Designing a minibinder against a Chloroflexota response regulator

Our target was a response regulator from Chloroflexota, with this sequence: MADETTTAPLVLVAEDEEGVRAMLGIALRAAGFESILCSDGEEALKQLQDGLEPDIVLMDVRMPRMGGVELARRVRLEDRWDLIPLVAMSAYSDDLQEHEIKAAGADAFLPKPFTIADLRSMLYSLLPRDRRPS

The minibinder started out as: SNDILNQVVNYLRSEIEKVVKKNKKKGDFSKKKAFEEVDEILDEYKEIMFELFKEYKGFGEDEFDKIAKAIKEEAEELLQ

Backbone model:
């Protein structure tokens, strides 16, 4: 073992519904991720501005104050965050909704409701192999 | 509390509904296969909800079993 600093990949979560947000935190830990849970896009953006370096941002499209489309746009305005994968969660799954959020800078779209297995698979696919949970 | 529990139960209900409707559309549809998937989801949520609500008075195995039974009855109705 040449590296003693091993950390689980970190997911920054923006979800306004408290129960769903808490459920996601537990599900993410069971899947081998750590998470920082935020109640809207403004909180999530502040975490990034304060120096958090997540491996993935998982964000609901619809949230008060700042939703996922605007969060994606704000994140993609800054070169320092260009490589962070952005995953949008939405109850709407038509092509127009997906196109809009991807045009704003999201890398992936996860239509709600989704299984815990679907969440895990999506997030694993966005991580480099050496960052994937064992 | 009750709001958080209801939010999680509603999410679970929606996930079960989606899976049941997906199975009903399959050409080789089987109620048995649909309920096997439902049971897998319920088992997963049981673990999550026990962790989430471990400090809540009045939530335990009996309460989860009542929720699961109600959701399975709803799923049976969708499969009619």
């Amino acid at each position: 073992m040449a590296d003693e600093t091993t950390t689980a990949p970190l997911v920054l979560v923006a979800e306004d519904e408290e129960g769903v947000r808490a459920m996601l935190g537990i599900a993410l830990r069971a899947a081998g991720f750590e998470s920082i849970l935020c109640s809207d896009g403004e909180e999530a953006l502040k975490q990034l501005q304060d120096g958090l370096e997540p491996d993935i941002v998982l964000m609901d499209v619809r949230m008060p104050r700042m939703g996922g489309v605007e969060l994606a746009r704000r994140v993609r305005l800054e070169d320092r965050w260009d490589l962070i994968p952005l995953v949008a969660m939405s109850a709407y799954s038509d092509d127009l909704q997906e196109h809009e959020i991807k045009a704003a800078g999201a890398d992936a779209f996860l239509p709600k409701p989704f299984t815990i297995a679907d969440l895990r698979s999506m997030l694993y696919s966005l991580l480099p192999r050496d960052r994937r949970p064992s | 509390s009750n709001d958080i529990l209801n939010q999680v139960v509603n999410y679970l209900r929606s996930e079960i509904e989606k899976v049941v409707k997906k199975n009903k559309k399959k050409g080789d549809f089987s109620k048995k296969k649909a309920f096997e998937e439902v049971d897998e989801i319920l088992d997963e949520y049981k673990e999550i909800m026990f962790e989430l609500f471990k400090e809540y008075k009045g939530f335990g195995e009996d309460e989860f079993d009542k929720i699961a039974k109600a959701i399975k009855e709803e799923a049976e109705e969708l499969l009619q």

Every structure and outcome here was predicted by computation, and none was measured.

We begin with Q7->Y/L52->P, a variant predicted to bind far less tightly than its parent sequence, the starting design. Q7, on the binder's first helix, had touched target E17 and hydrogen-bonded to the backbone of target G19. L52, on the second helix, had rested against target A22 and I26. The variant could not be placed reliably. Proline tends to break helices, making it a suspect, but the swaps were not tested separately.

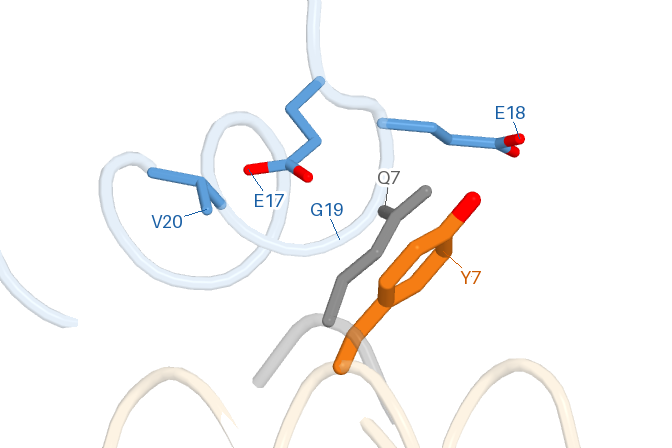
Q7->Y, overlaid on the earlier pose near target E17, E18, G19 and V20, with the old side chain gray, the new one orange and target residues blue. These views use one predicted model apiece and draw its polar contacts as dashes; the text counts only contacts that most of the models share.

The I48->V variant was modelled as a weaker binder than the parent sequence. From the second helix, I48 had reached a hydrophobic patch made of target M23, I26 and I116. With valine, no dependable binding arrangement emerged. Valine keeps isoleucine's branching but is one carbon smaller, so the patch may have needed that extra reach.

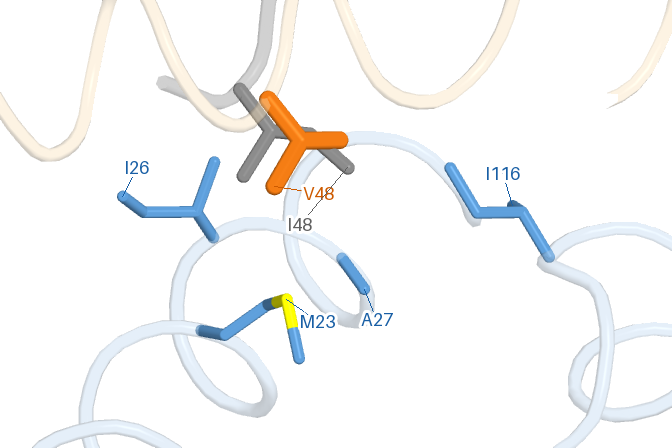
I48->V beside target M23, I26, A27 and I116.

The Y45->F swap reduced predicted affinity. Y45, also on the second helix, had leaned on target M23, whereas the variant's position on the target was uncertain. Phenylalanine keeps the ring and lacks only the hydroxyl, which suggested that the hydroxyl mattered, although the starting contacts did not show why.

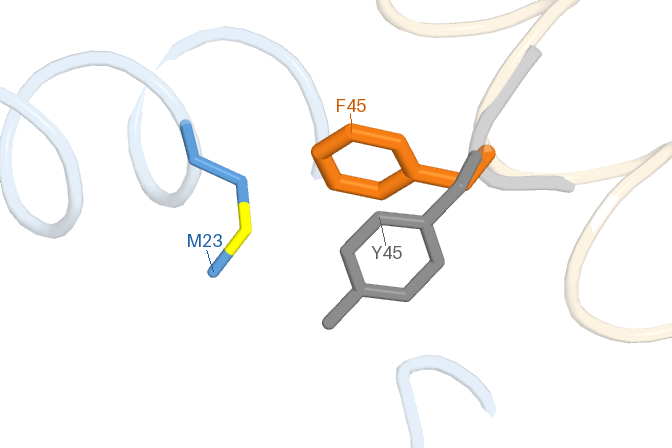
Y45->F, overlaid on the earlier pose near target M23.

In terms of computed binding, Y45->M/I48->L was a large step backward from the parent sequence. Both original residues had touched target M23, with binder I48 also reaching target I26 and I116, and the variant found no convincing fit. Both replacements were hydrophobic, so greasiness alone was apparently insufficient here, though we cannot divide the blame between them.

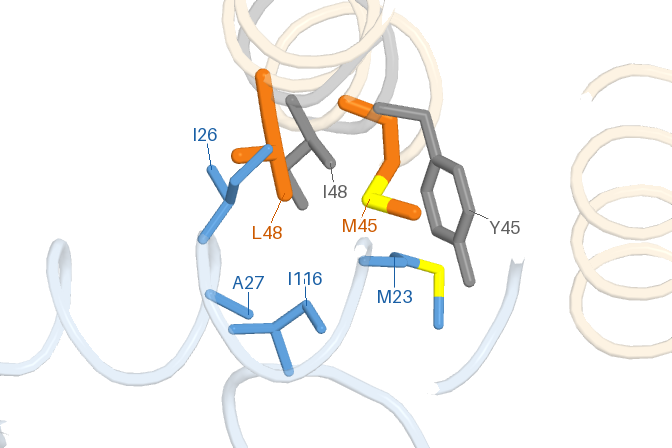
Y45->M/I48->L, overlaid on the earlier pose near target M23, I26, A27 and I116.

The Y11->W/Y56->K variant gained a great deal of predicted affinity. On the first helix, Y11 had contacted target V20, M23 and P113. Tryptophan kept those partners and added target K112 and F114. Elsewhere, binder V8 picked up target M23, binder E15 reached target F114, and binder Y45 met target I116. Position 56, in a binder loop, made no lasting target contact before or after. The larger indole ring plausibly bridged the target's helix and loop better, but a contribution from the lysine could not be excluded. Both swaps went into the new parent sequence.

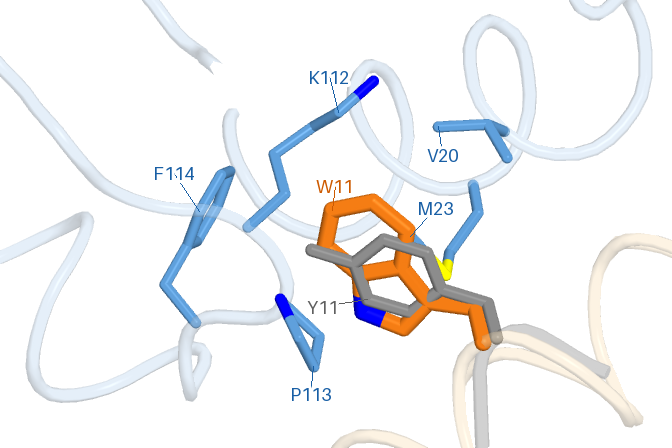
Y11->W among target V20, M23, K112, P113 and F114.

Against this parent sequence, W11->V was predicted to leave a poorer binder. Where tryptophan had spanned target V20, M23, K112, P113 and F114, valine reached only M23, and binder Y45 also lost target I116. A small side chain presumably could not stretch across to the target's loop.

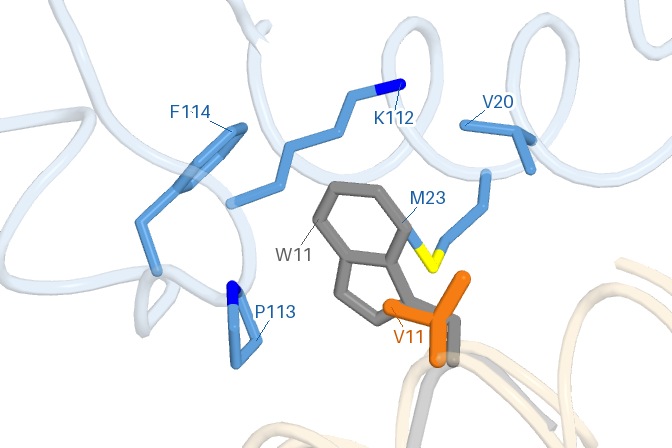
W11->V with target V20, M23, K112, P113 and F114.

Taken alone, W11->L was expected to bind much less tightly than the parent sequence. Tryptophan's contacts across the target's helix and loop gave way to a complex that could not be modelled with confidence. Leucine is larger than valine yet fared worse, so added bulk was evidently no substitute for a broad, flat ring.

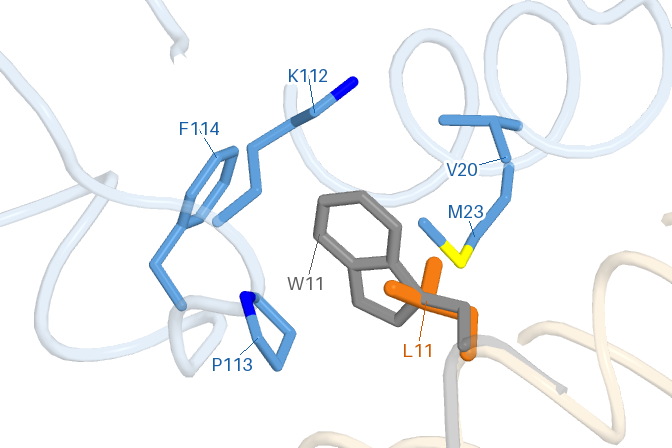
W11->L, overlaid on the earlier pose near target V20, M23, K112, P113 and F114.

The V19->S variant was computed to be a far weaker binder than the parent sequence. Binder V19, on the first helix, had only grazed target T115, and serine made no persistent contact. Binder W11 even gained a hydrogen bond to the backbone of target F114, and binder L52 reached target M23, so the contacts did not explain the loss. Perhaps valine helped hold the binder's own fold together.

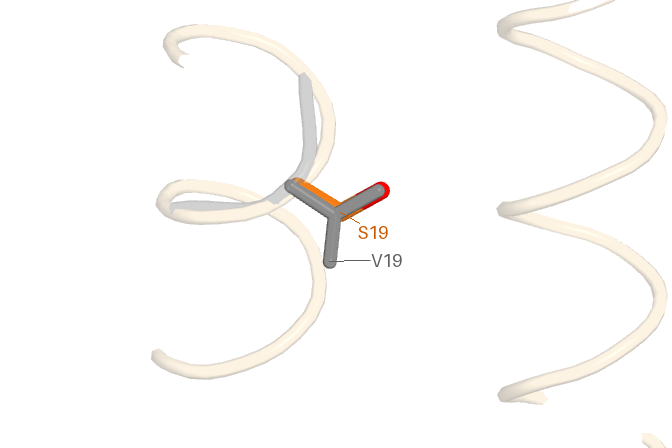
V19->S, with the old binder overlaid on the new pose and no target residue near enough to draw.

The Y45->V swap sharply reduced predicted affinity. Tyrosine had lain against target M23 and I116, while the valine variant had no trustworthy placement. A short, branched residue offers neither the ring nor the hydroxyl, and this outcome fitted the earlier hints that the position needed the whole tyrosine.

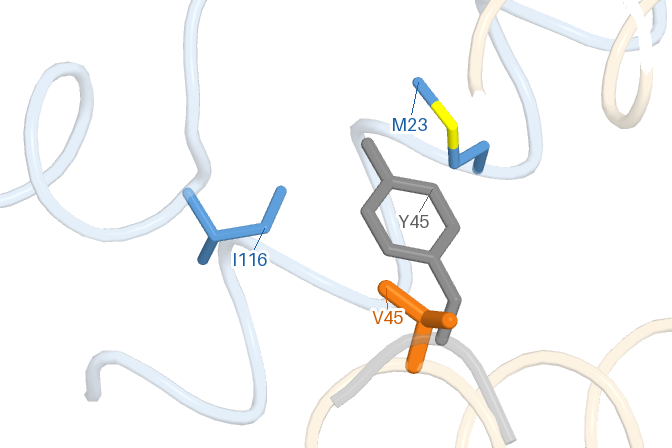
Y45->V, overlaid on the earlier pose near target M23 and I116.

For modelled binding, E51->L was a major setback relative to the parent sequence. E51, on the second helix, had touched target I26, and leucine did too, so the contacts offered no explanation. Leucine might look like the natural partner for an isoleucine, but glutamate can pack with its carbon stem while its charged tip stays in water, and that polarity may have mattered.

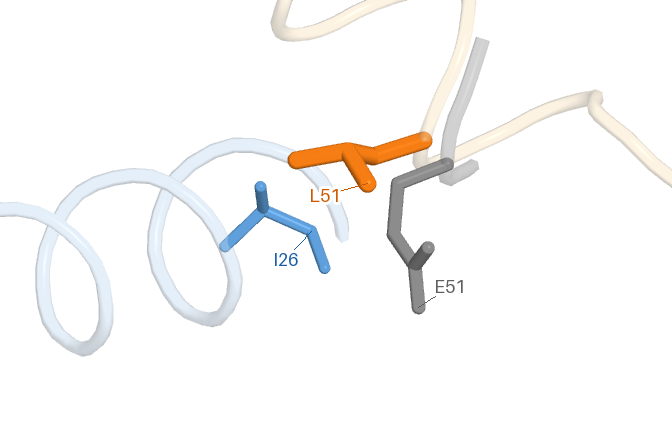
E51->L beside target I26.

The L52->V variant lost predicted affinity. Leucine had contacted target A22 and I26, and valine kept only A22. Binder Q7 gained a hydrogen bond to the backbone of target E18, and binder E15 met target P113, but these apparently did not compensate. Valine was probably too short to cover this part of the target's helix.

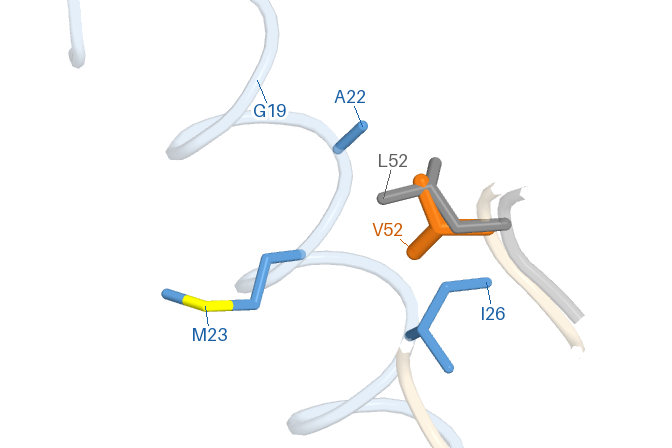
L52->V with target G19, A22, M23 and I26.

Compared with the parent sequence, E15->Y/L52->I was predicted to give a poorer binder. At position 15 on the first helix, tyrosine kept target T115 but traded target F114 for P113. Isoleucine retained target A22 and I26 and added M23. Meanwhile, binder Q7 gained a hydrogen bond to the backbone of target E18 but stopped packing against G19, binder K18 lost its packing with target P113, and binder Y45 lost target I116. The interface seemed to have shifted, and either swap could have been responsible.

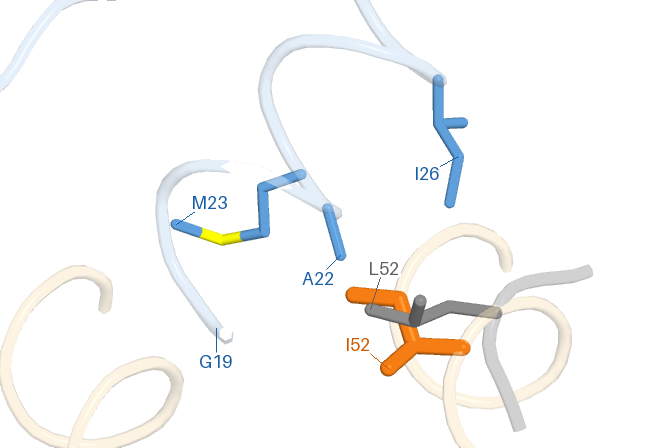
L52->I with target G19, A22, M23 and I26.

The V8->T/E15->F variant was expected to bind about as tightly as the parent sequence. On the first helix, threonine, which resembles valine in shape, preserved the contacts with target G19 and M23. Phenylalanine kept target F114 and T115 and added P113. Binder E44 also reached target T115 and hydrogen-bonded to the backbones of target I116 and A117. The added contacts brought no net benefit, whether because both swaps were neutral or because they cancelled, and neither was kept.

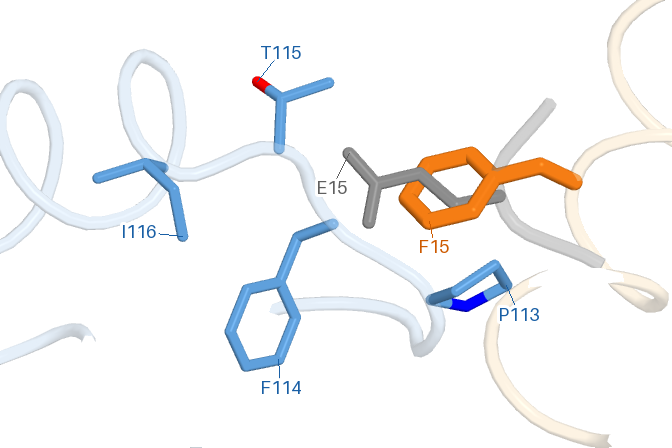
E15->F beside target P113, F114, T115 and I116.

The K18->I variant was essentially no different from the parent sequence in computed binding. This first-helix lysine had touched target P113 and hydrogen-bonded to the backbones of P111 and P113. Isoleucine gave up those bonds and nestled against target P113 and F114, while binder E15 exchanged its contact with F114 for a hydrogen bond to the backbone of target I116. The gains may have balanced the losses, and lysine stayed.

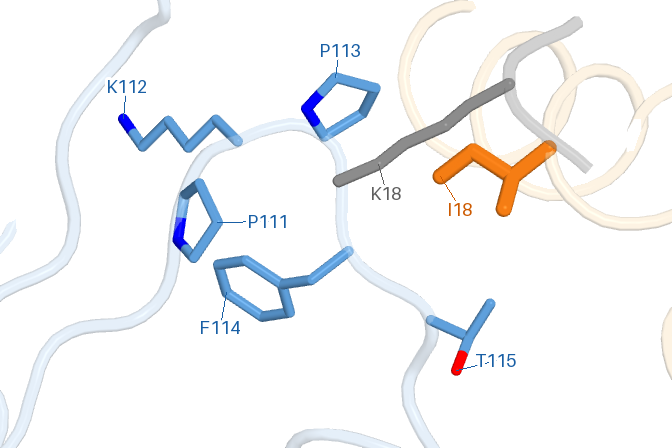
K18->I alongside target P111, K112, P113, F114 and T115.

The W11->H swap lowered predicted affinity. Histidine held on to target M23 but lost V20, K112, P113 and F114, although binder E15 gained a hydrogen bond to the backbone of target I116. Being aromatic was apparently not enough, since this smaller, more polar ring covered much less of the surface.

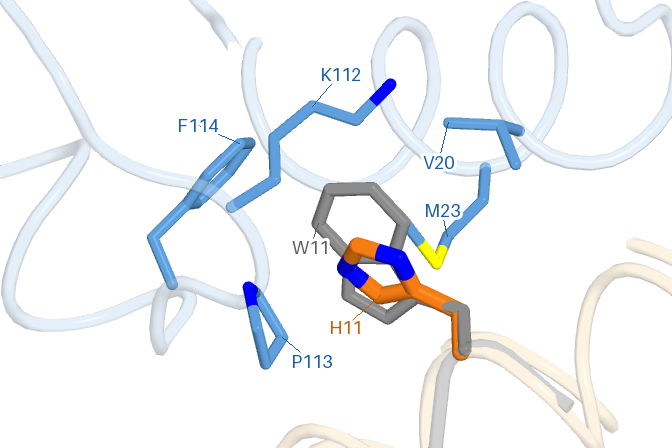
W11->H with target V20, M23, K112, P113 and F114.

In predicted binding, V8->N fell far behind the parent sequence. Valine had sat against target G19 and M23, and with asparagine the binder had no well-defined position. Threonine had preserved those contacts in a paired swap, so this close approach may have suited a compact, branched shape better than a polar amide.

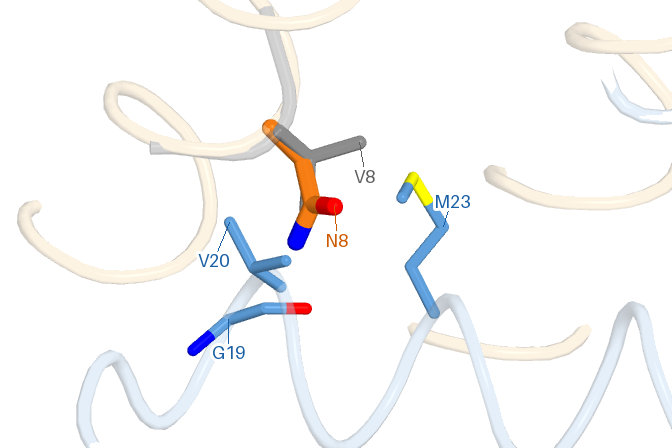
V8->N, overlaid on the earlier pose near target G19, V20 and M23.

The E51->V variant suffered a large loss of modelled affinity. Glutamate had rested on target I26, but the variant yielded no reliable complex. Valine is a poor helix former, yet helix-friendly leucine had also fared badly here, so losing the charged group was the likelier common cause.

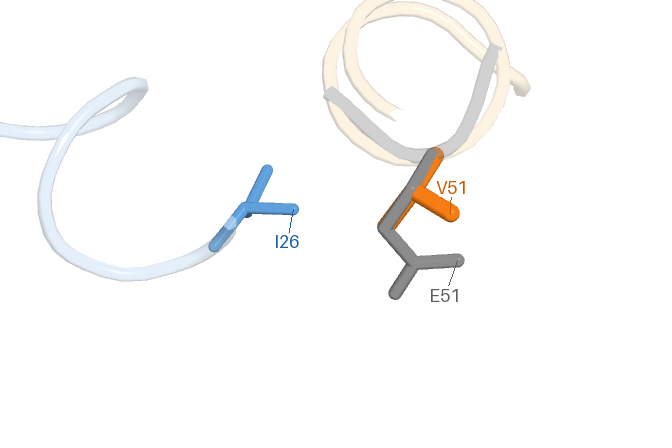
E51->V, overlaid on the earlier pose near target I26.

Against the parent sequence, E15->V was predicted to make a better binder. Glutamate had contacted target F114 and T115, whereas valine settled against P113 and T115. Binder Y45 gained a hydrogen bond to the backbone of target F114, and binder L52 added target M23. A compact, uncharged residue may have let the target's loop sit more snugly against both helices. This swap was carried forward.

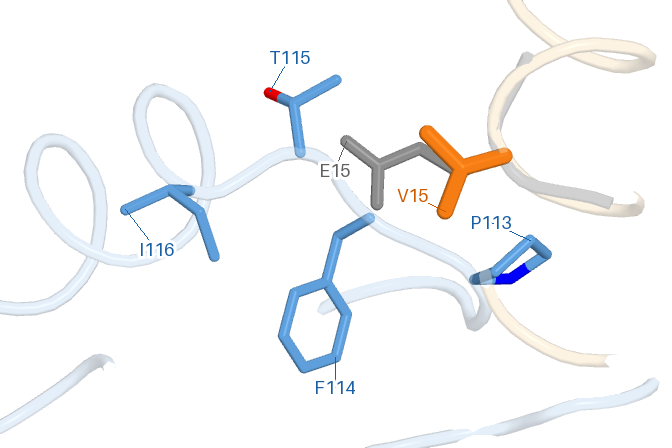
E15->V beside target P113, F114, T115 and I116.

The best design overall therefore carried Y11->W/E15->V/Y56->K. It was predicted to bind far better than the starting design, with a confidently modelled interface, and its sequence was: SNDILNQVVNWLRSVIEKVVKKNKKKGDFSKKKAFEEVDEILDEYKEIMFELFKEKKGFGEDEFDKIAKAIKEEAEELLQ

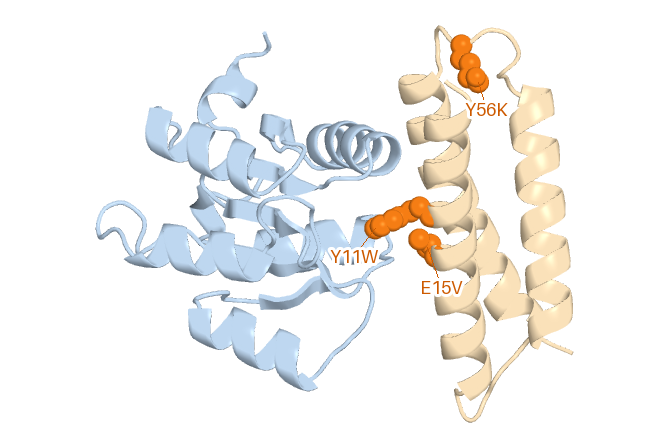
The final complex, with the target pale blue, the binder pale orange and the side chains that differ from the start as orange spheres.

So what did this target want from a binder? The predictions favored two helices covering a largely hydrophobic surface, from the target's helix around G19, M23 and I26 across to its stretch from P113 to I116. On the binder's first helix, they favored a broad tryptophan at position 11, flanked by compact valines at 8 and 15. Binder I4, Q7 and S14 also contacted the target but were never changed alone, and position 18 accepted either a hydrogen-bonding lysine or a hydrophobic isoleucine. On the second helix, the preference was for tyrosine at 45, whose hydroxyl probably supplied the bond to the target's backbone, with isoleucine at 48, glutamate at 51 and leucine at 52.

The same predictions argued against smaller side chains at binder positions 11, 45, 48 and 52, asparagine at 8, serine in place of valine at 19, and hydrophobic replacements at 51. Aromatic residues at 15 brought no gain in the pairs tried. Above all, the predictions favored side chains whose shape suited their site, since extra contacts or extra hydrophobicity alone did not reliably help.